# Tuning a nanobody against an arsenate reductase family protein

The target was an arsenate reductase family protein from a Myxococcales bacterium, possibly one domain of the full protein, and the binder was a 112-residue nanobody. All structures and outcomes here came from computation, and none from an assay.

Target sequence: MITLYGIPNCGSVKKAKDWLKDKGIDFQEVNWKKRPITRSEMSRFVEVKGLDVILNRRGMTWRKLGLKDQNLSPGELLDQLLEHQGLMKRPVIDKGGALIVGYDADAYEDFF

Starting nanobody: EVQLVESGGGLVQAGGSLRLSCVASGITLEDDEVAWYRQPPGNERDWVATIKGEETLYADSVKGRFTVSRDNAKNTLYLQMNSLEPEDTATYYCWDNDFDIWGQGTLVTVSS

Modelled complex:
């Protein structure tokens, strides 16, 4: 089972979906604005890839929340991710427990 | 291929103005979160400004002097820099949050 997590109006999500369709790869799509990523799901993403991969520390959401100077623990950062899912890099694709984050066609060739 | 190309850098006297451009190809910038960063000589890359839709954010050091904008018809991000100071000397980079890609940079040198 391949599951793609993201939002429909994001360029990288669209490119990833198009890549999968062009390769004839079936997948389920989770639009996290309609069905928020659960604590169980987000915790697993962070466990498998690490906060540095999952968390977008360069984005507008990160800057507006002022999180840089707060010295938050990993658990507190997970809480922030769950409350403000715009902090998550996208898409996240789950292939049988293995994850790939973001769109990279060359990396996709190796991953799928 | 997704690519960002900066231009418009050069030598300018203190108090002067300069406009940088970042042209995107392989993606459409219109809905993306895009940003300018700069790397002063011998220093780390610092955030300058971000635009998403009509919302803009600026680093305190450039507020009131720099303006980020986007021309969707030209798929181009701009940075208008006014009242330039020698401390603004840096290589300026364009970054697209949605794809996590950088341009090659354009050098701005502000002489005293």
């Amino acid at each position: 089972m391949i599951t793609l997590y993201g939002i429909p109006n994001c360029g990288s999500v669209k490119k990833a979906k198009d890549w999968l369709k062009d390769k004839g790869i079936d997948f389920q799509e989770v639009n996290w604005k309609k069905r928020p990523i659960t604590r169980s799901e987000m915790s697993r993403f962070v466990e498998v890839k690490g906060l540095d991969v999952i968390l977008n520390r360069r984005g507008m959401t990160w800057r507006k929340l002022g999180l840089k100077d707060q010295n938050l623990s990993p658990g507190e950062l997970l809480d922030q991710l769950l409350e403000h899912q715009g902090l998550m890099k996208r898409p996240v694709i789950d292939k049988g427990g293995a994850l790939i984050v973001g769109y990279d066609a060359d990396a996709y060739e190796d991953f799928f | 291929e997704v690519q960002l190309v900066e231009s418009g850098g050069g030598l300018v006297q203190a108090g002067g103005s300069l406009r940088l451009s970042c042209v995107a190809s392989g993606i459409t910038l219109e809905d993306d979160e895009v940003a300018w960063y700069r790397q002063p000589p011998g220093n780390e890359r610092d955030w300058v400004a971000t635009i998403k839709g009509e919302e803009t954010l600026y680093a305190d050091s450039v507020k009131g002097r720099f303006t980020v904008s986007r021309d969707n018809a030209k798929n181009t991000l701009y940075l208008q820099m006014n009242s330039l100071e020698p401390e603004d000397t840096a290589t300026y980079y364009c970054w697209d949050n949605d794809f996590d890609i950088w341009g090659q940079g354009t050098l701005v040198t502000v002489s005293s």

Residues are numbered sequentially along each chain, without antibody numbering conventions.

In the starting model, the nanobody's E33, T50, K52, E55 and L57 gathered around the target's helical M60. On the same target helix, K64 met binder E55 and L57, and R63 met framework residues Y37 and W47. CDR3 reached the target's loop residues N56, R58 and R90, and laid its F99 against target G11, S12, K15 and Y103. The backbone of binder G26 also hydrogen-bonded to that K15.

Each variant was built on the current lead and compared with it, beginning with this design.

## 1. T50W/D100K

In CDR2, T50 rested against the target's M60, while D100 in CDR3 formed a salt bridge with target R58. Carrying T50W/D100K, the predicted complex appeared far less stable than the starting one.

The model found no reliable placement for the binder. Tryptophan may have crowded M60, and lysine would have put a positive charge beside an arginine, but the two effects could not be separated.

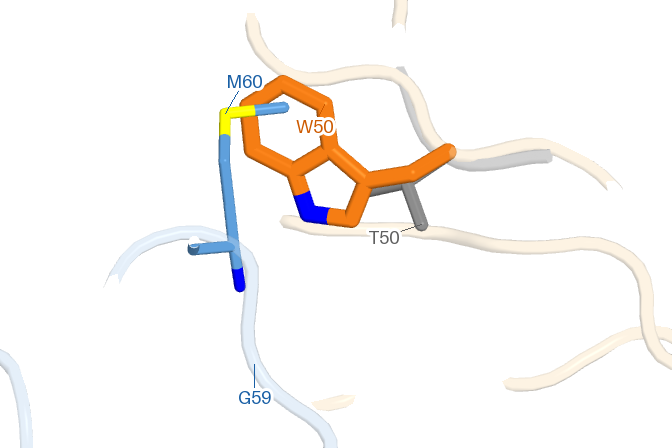
T50W near target G59 and M60, with the variant laid onto the earlier pose, the old side chain in gray, the new one in orange and target residues in blue. Throughout, dashed lines are the polar contacts of just the one model drawn; the text follows the consensus of the predictions, so the two can differ.

## 2. T50R

This variant changed only T50, the threonine against target M60. The predicted consequence for complex formation was a large loss.

Again there was no trustworthy pose. Both replacements at position 50 were much bigger than threonine, which suggested limited room, and arginine would also have brought positive charge toward the target's K64.

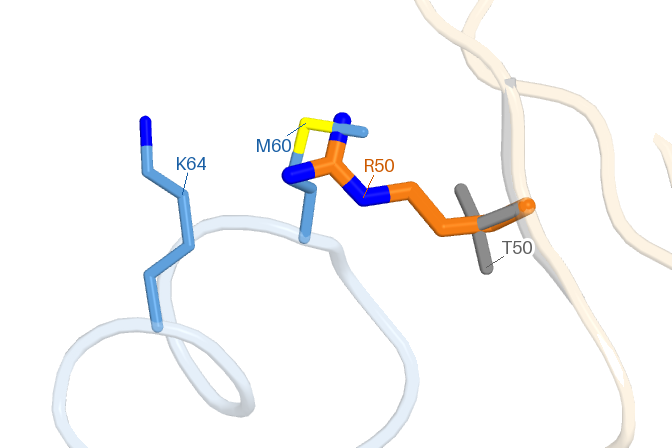
T50R near target M60 and K64, with the variant superimposed on the earlier pose.

## 3. E55D

E55 in CDR2 lay against the target's M60 and K64 and formed a salt bridge with the lysine. Incorporating E55D was predicted to leave affinity about the same, so the lead did not change.

The shorter aspartate gave up its packing against K64 but kept the salt bridge and the M60 contact. Retaining the charge pair seemed to be enough.

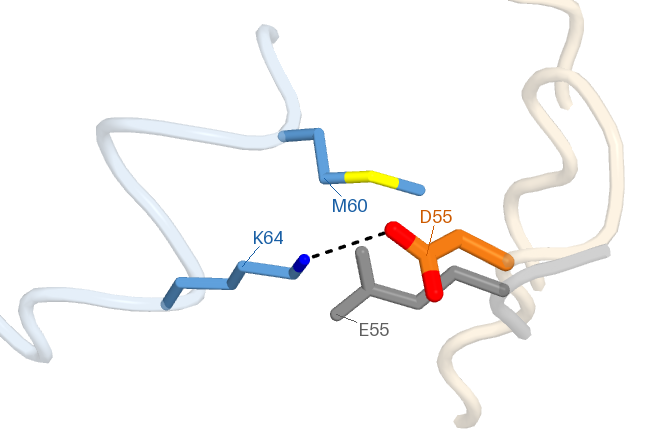
E55D beside target M60 and K64.

## 4. D32E

D32 in CDR1 only grazed the target's G11. Per the model, D32E probably enhanced recognition of the target, and this variant became the current lead.

The glutamate also just brushed G11, and elsewhere binder L57 lost its contact with target K64. The extra methylene may have helped the acid reach toward the helix at G11, but the contacts gave no clear explanation.

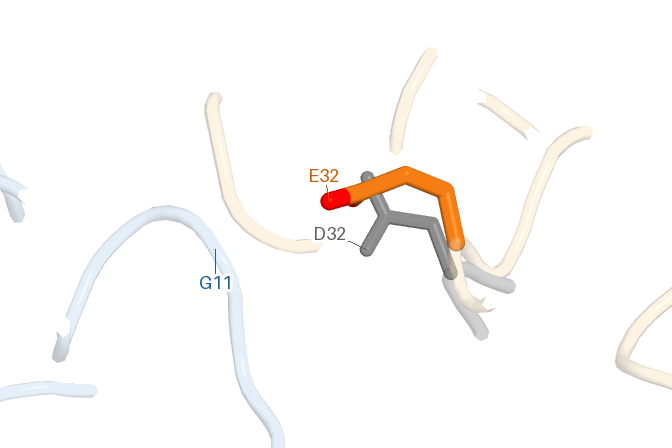
D32E beside target G11.

## 5. I51F

I51 in CDR2 made only marginal contact with target M60. With I51F, the binder was expected to bind less tightly than the current lead.

The phenylalanine had no consistent contact with the target, although binder L57 regained target K64. This position usually faces into the nanobody's core, so the larger ring may have disturbed the support for neighbouring T50 and K52.

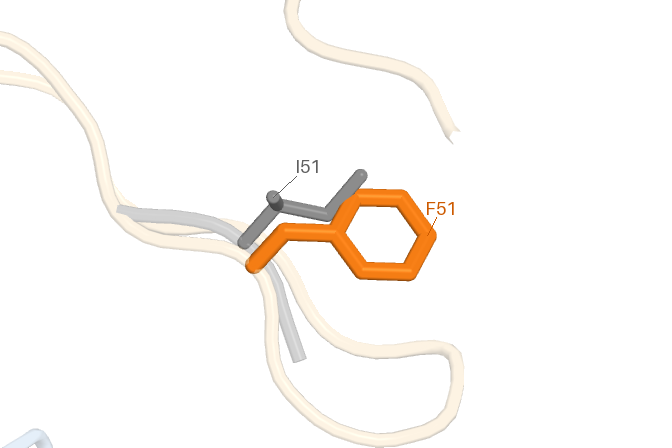
I51F, with no target residue close enough to be drawn.

## 6. E33N/E55D

E33 in CDR1 sat against the target's G59 and M60 and hydrogen-bonded to the M60 backbone, while E55 touched M60 and paired with target K64. With both mutations, the modelled complex looked much less stable than the current lead's.

No dependable pose emerged. E55D had been tolerated on the starting design, so suspicion fell on the shorter, uncharged N33, although that mutation was not tested alone.

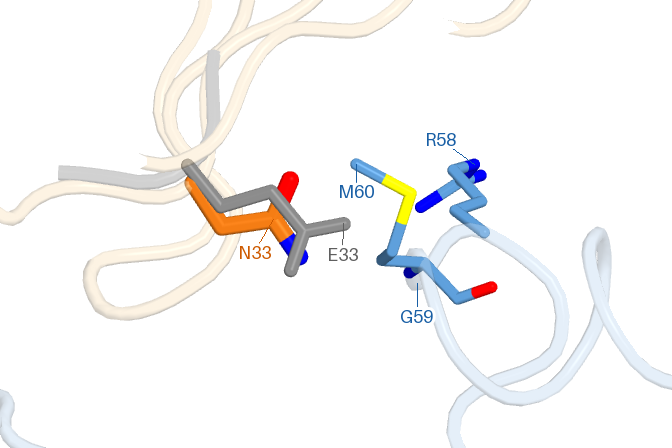
E33N near target R58, G59 and M60.

## 7. E33L/N97S

Here E33, with its hold on target G59 and M60, was changed together with CDR3's N97, which hydrogen-bonded to target N56. For complex formation, the pair meant a large predicted loss.

The model could not settle on a binding mode. A leucine side chain cannot hydrogen-bond to the M60 backbone, and serine may have been too short to reach N56. Either or both could have been responsible.

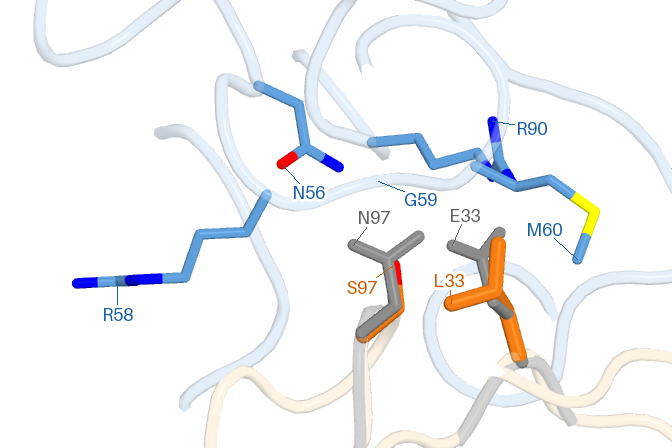
N97S and E33L near target N56, R58, G59, M60 and R90, with the variant laid onto the earlier pose.

## 8. D31F/W95Y

D31 in CDR1 had no persistent target contact, and W95 in CDR3 leaned on the target's R58. Incorporating D31F/W95Y was predicted to boost affinity, and both mutations were carried forward into the new lead.

F31 lightly touched target N9, Y95 stayed against R58, and binder L57 recovered its contact with target K64. Tyrosine preserved an aromatic face for the arginine with less bulk, while phenylalanine added a little nonpolar surface at the edge of the site. Neither could be credited individually.

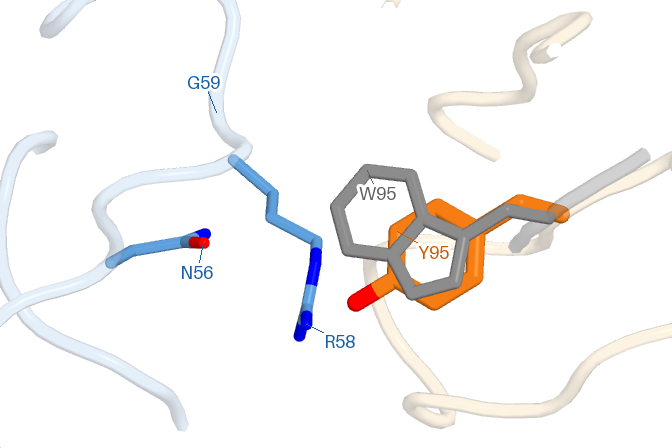
W95Y beside target N56, R58 and G59.

## 9. N97D

The amide of N97 was hydrogen-bonded to N56 in a target loop. According to the model, N97D probably impaired recognition, and it was not kept.

Aspartate still bonded to N56, so the contacts did not account for the loss. A charged group costs more to strip of water than an amide does, and this one would also have sat next to the binder's acidic D98.

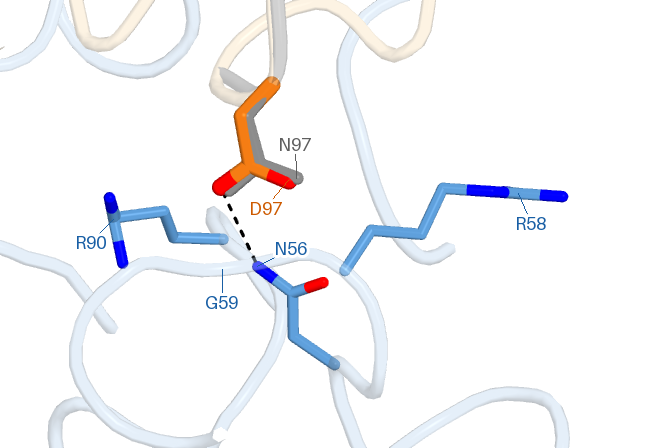
N97D among target N56, R58, G59 and R90.

## 10. K52Y

K52 in CDR2 lay against target M60, with its positive charge close to target R90. With K52Y, the binder was expected to bind more tightly, and this variant took over as the lead.

Tyrosine kept the M60 contact and hydrogen-bonded to R90, plausibly replacing a repulsion with an attraction. CDR3 adjusted too: N97 gained a hydrogen bond to the target's R58 backbone, and D98 settled against R90. Binder D98 lost its backbone hydrogen bond with target S12, and framework W102 came away from R58.

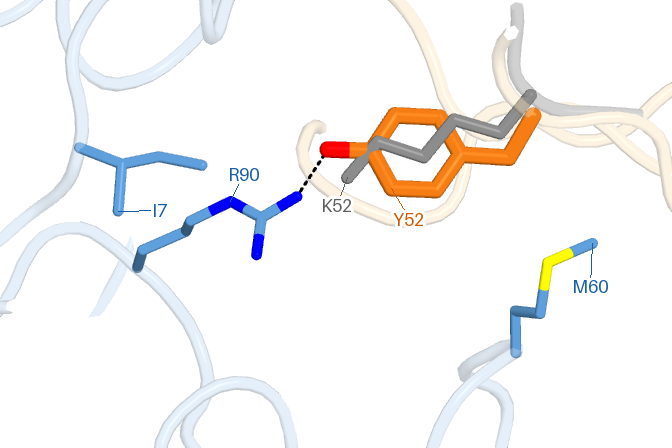
K52Y beside target I7, M60 and R90.

## 11. N97D

In the lead containing Y52, N97 hydrogen-bonded to both target N56 and the backbone of target R58. Carrying N97D on this background, the predicted complex appeared far less stable.

Only the bond to N56 survived. Losing the backbone bond may have contributed, but aspartate had also done poorly before that bond existed, which pointed toward the charge itself.

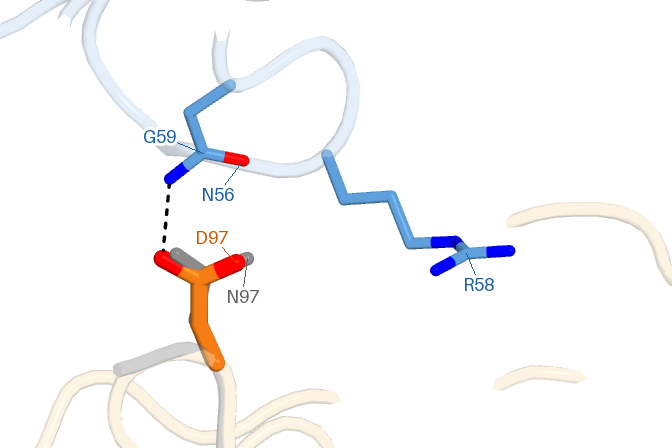
N97D beside target N56, R58 and G59.

## 12. T28I

T28 in CDR1 made no lasting contact with the target. T28I made no appreciable difference to predicted complex formation, and the lead kept its threonine.

Isoleucine did not engage the target either, so its added hydrophobic surface presumably had nothing to work against.

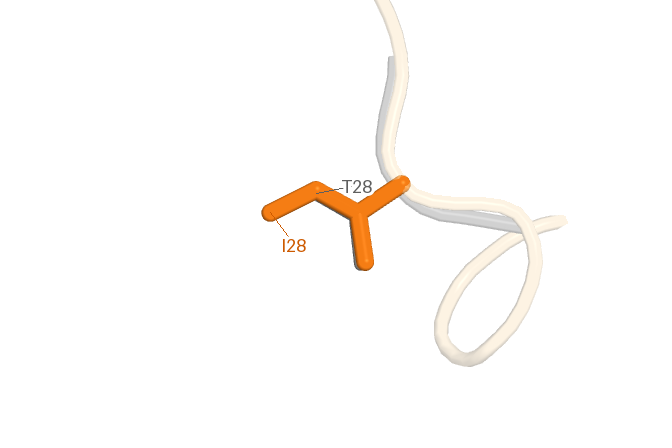
T28I, with no target residue near enough to be shown.

## 13. N97L

This mutation again replaced N97, the binder's hydrogen-bonding partner for target N56 and the R58 backbone. Incorporating N97L was predicted to leave affinity essentially unchanged, and the lead stayed as it was.

Leucine made neither hydrogen bond but nestled against target N56, R58 and G59, apparently making up the difference through packing. The bonds were therefore replaceable, which strengthened the inference that aspartate's problem was its charge.

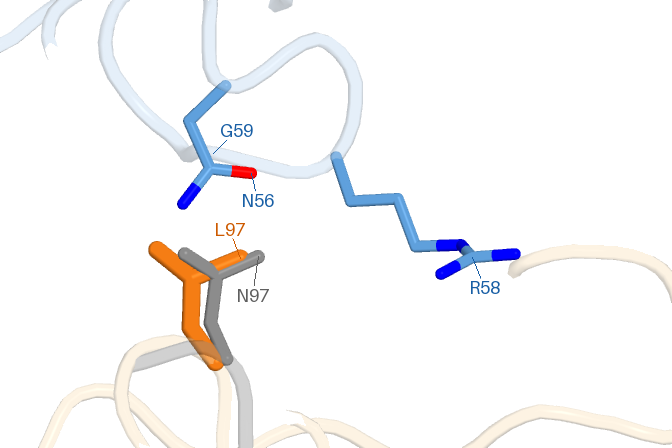
N97L beside target N56, R58 and G59.

## 14. E55D

In the current lead, E55 still touched target M60 and formed its salt bridge with target K64. Per the model, E55D probably left recognition intact, and it was not adopted.

Aspartate preserved both interactions. As on the starting design, either length of acid seemed able to meet the flexible lysine.

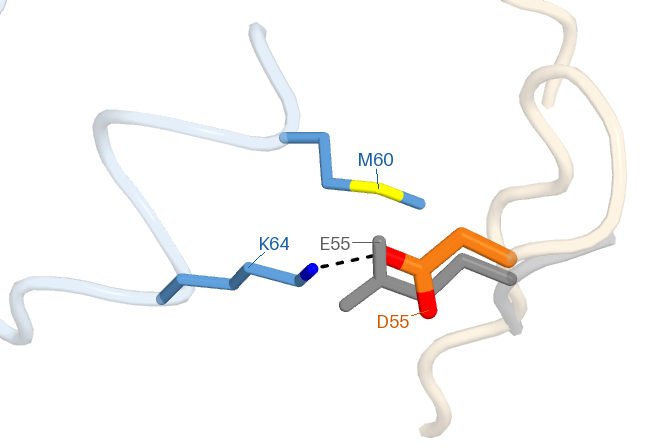
E55D next to target M60 and K64.

## 15. Y95W/N97D

Y95 rested on target R58, and N97 bonded to that residue's backbone and to target N56. With Y95W/N97D, the binder was expected to bind much less tightly.

W95 stayed against R58, while D97 kept the N56 bond, lost the backbone bond and gained a salt bridge with target R90. Binder Y52 lost its hydrogen bond to R90, and D98 traded packing against R90 for contacts with target G11 and S12. The new salt bridge evidently did not rescue the design. N97D alone had caused a large predicted loss on this lead, so the tryptophan's contribution remained unclear.

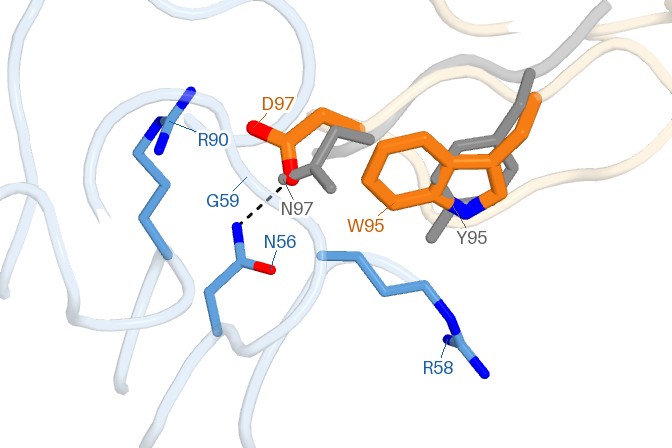
N97D and Y95W near target N56, R58, G59 and R90.

## 16. E33S

This variant changed only E33, which lay along target G59 and M60 and bonded to the M60 backbone. Carrying E33S, the modelled complex appeared far less stable than the current lead's.

The binder shifted, leaving serine in only faint contact with target C10 and G11. Binder E55 came off M60, and N97 lost its bond to the target's R58 backbone. Glutamate's reach to the M60 backbone had probably helped fix the whole pose.

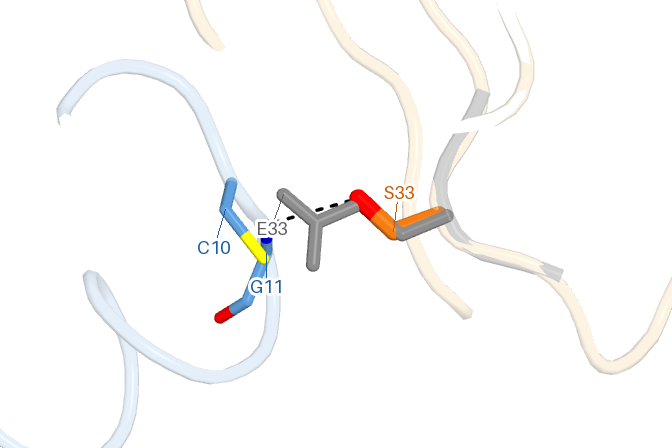
E33S near target C10 and G11, with the old binder laid onto the new pose.

## 17. E55T

E55 supplied the negative charge opposite target K64, as well as a contact with target M60. The computed consequence of E55T for complex formation was a large loss.

Threonine kept the M60 contact but could not form the salt bridge. Elsewhere, binder D98 regained its bond with target S12 and lost its packing against R90, and W102 returned to target R58. Since aspartate had been tolerated, the missing charge was the likeliest cause.

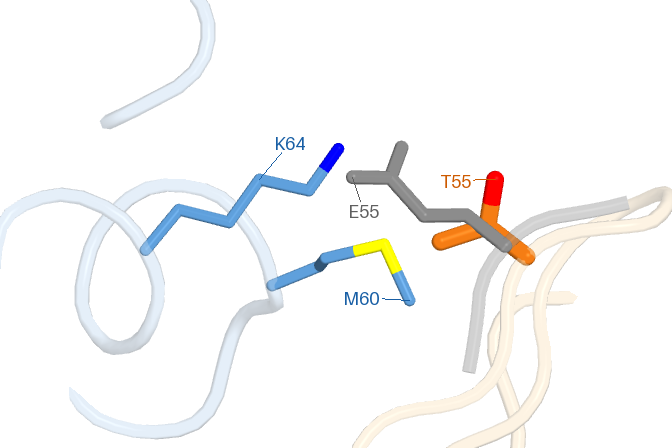
E55T beside target M60 and K64.

## 18. E33Y

The glutamate at binder position 33, against target G59 and bonded to the M60 backbone, was replaced with an aromatic residue. Incorporating E33Y was predicted to reduce affinity sharply.

No convincing pose was found. The ring was probably too bulky to fit there, and its hydroxyl was presumably a poor substitute for a flexible carboxylate.

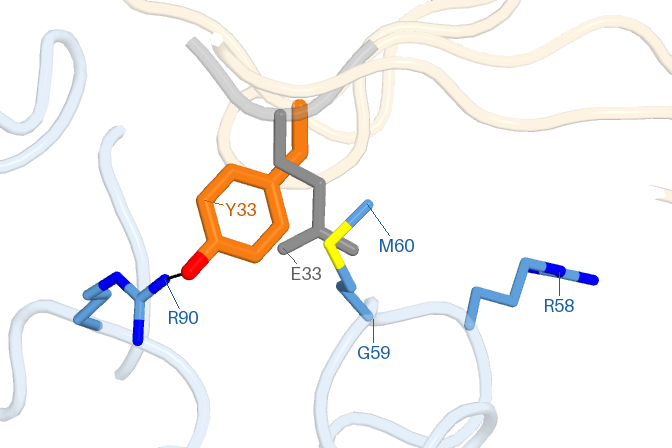
E33Y near target R58, G59, M60 and R90.

## The resulting design

The best design overall was the lead from variant 10, carrying D31F/D32E/K52Y/W95Y. It was predicted to bind far better than the starting nanobody, with a confidently modelled interface. In this model, binder E32 also hydrogen-bonded to the backbone of target G11.

Final sequence: EVQLVESGGGLVQAGGSLRLSCVASGITLEFEEVAWYRQPPGNERDWVATIYGEETLYADSVKGRFTVSRDNAKNTLYLQMNSLEPEDTATYYCYDNDFDIWGQGTLVTVSS

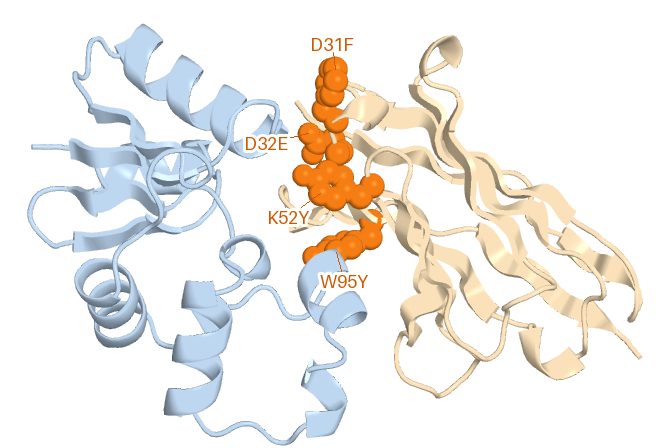
The whole final complex, with the target in pale blue, the binder in pale orange and the side chains that differ from the start as orange spheres.

## What this target wants from a binder

The predictions favored a close fit around the target's M60, with acids placed at particular points on a basic surface. Binder position 33 called for glutamate, reaching the M60 backbone, as every variant that replaced it fared far worse. Position 55 needed an acid, glutamate or aspartate, for target K64. Position 52 did better with tyrosine, which could touch M60 and bond to R90, than with lysine. Threonine at 50 and isoleucine at 51 were best left alone, with larger side chains the thing to avoid.

Along the target's N56–G59 loop, the predictions favored a neutral, medium-sized residue at binder position 97, either asparagine or leucine. Aspartate was disfavored there each time, despite the nearby arginines. Target R58 was served by an aromatic at binder position 95 and by D100, although neither was tested alone. At the edge of the site, E32 was favored, and F31 helped only as far as its pairing with Y95 could show.

Binder Y37 and W47 against target R63, D98 against R90, and F99 against G11, S12, K15 and Y103 completed the modelled interface, but were never mutated, so their side-chain requirements remained untested.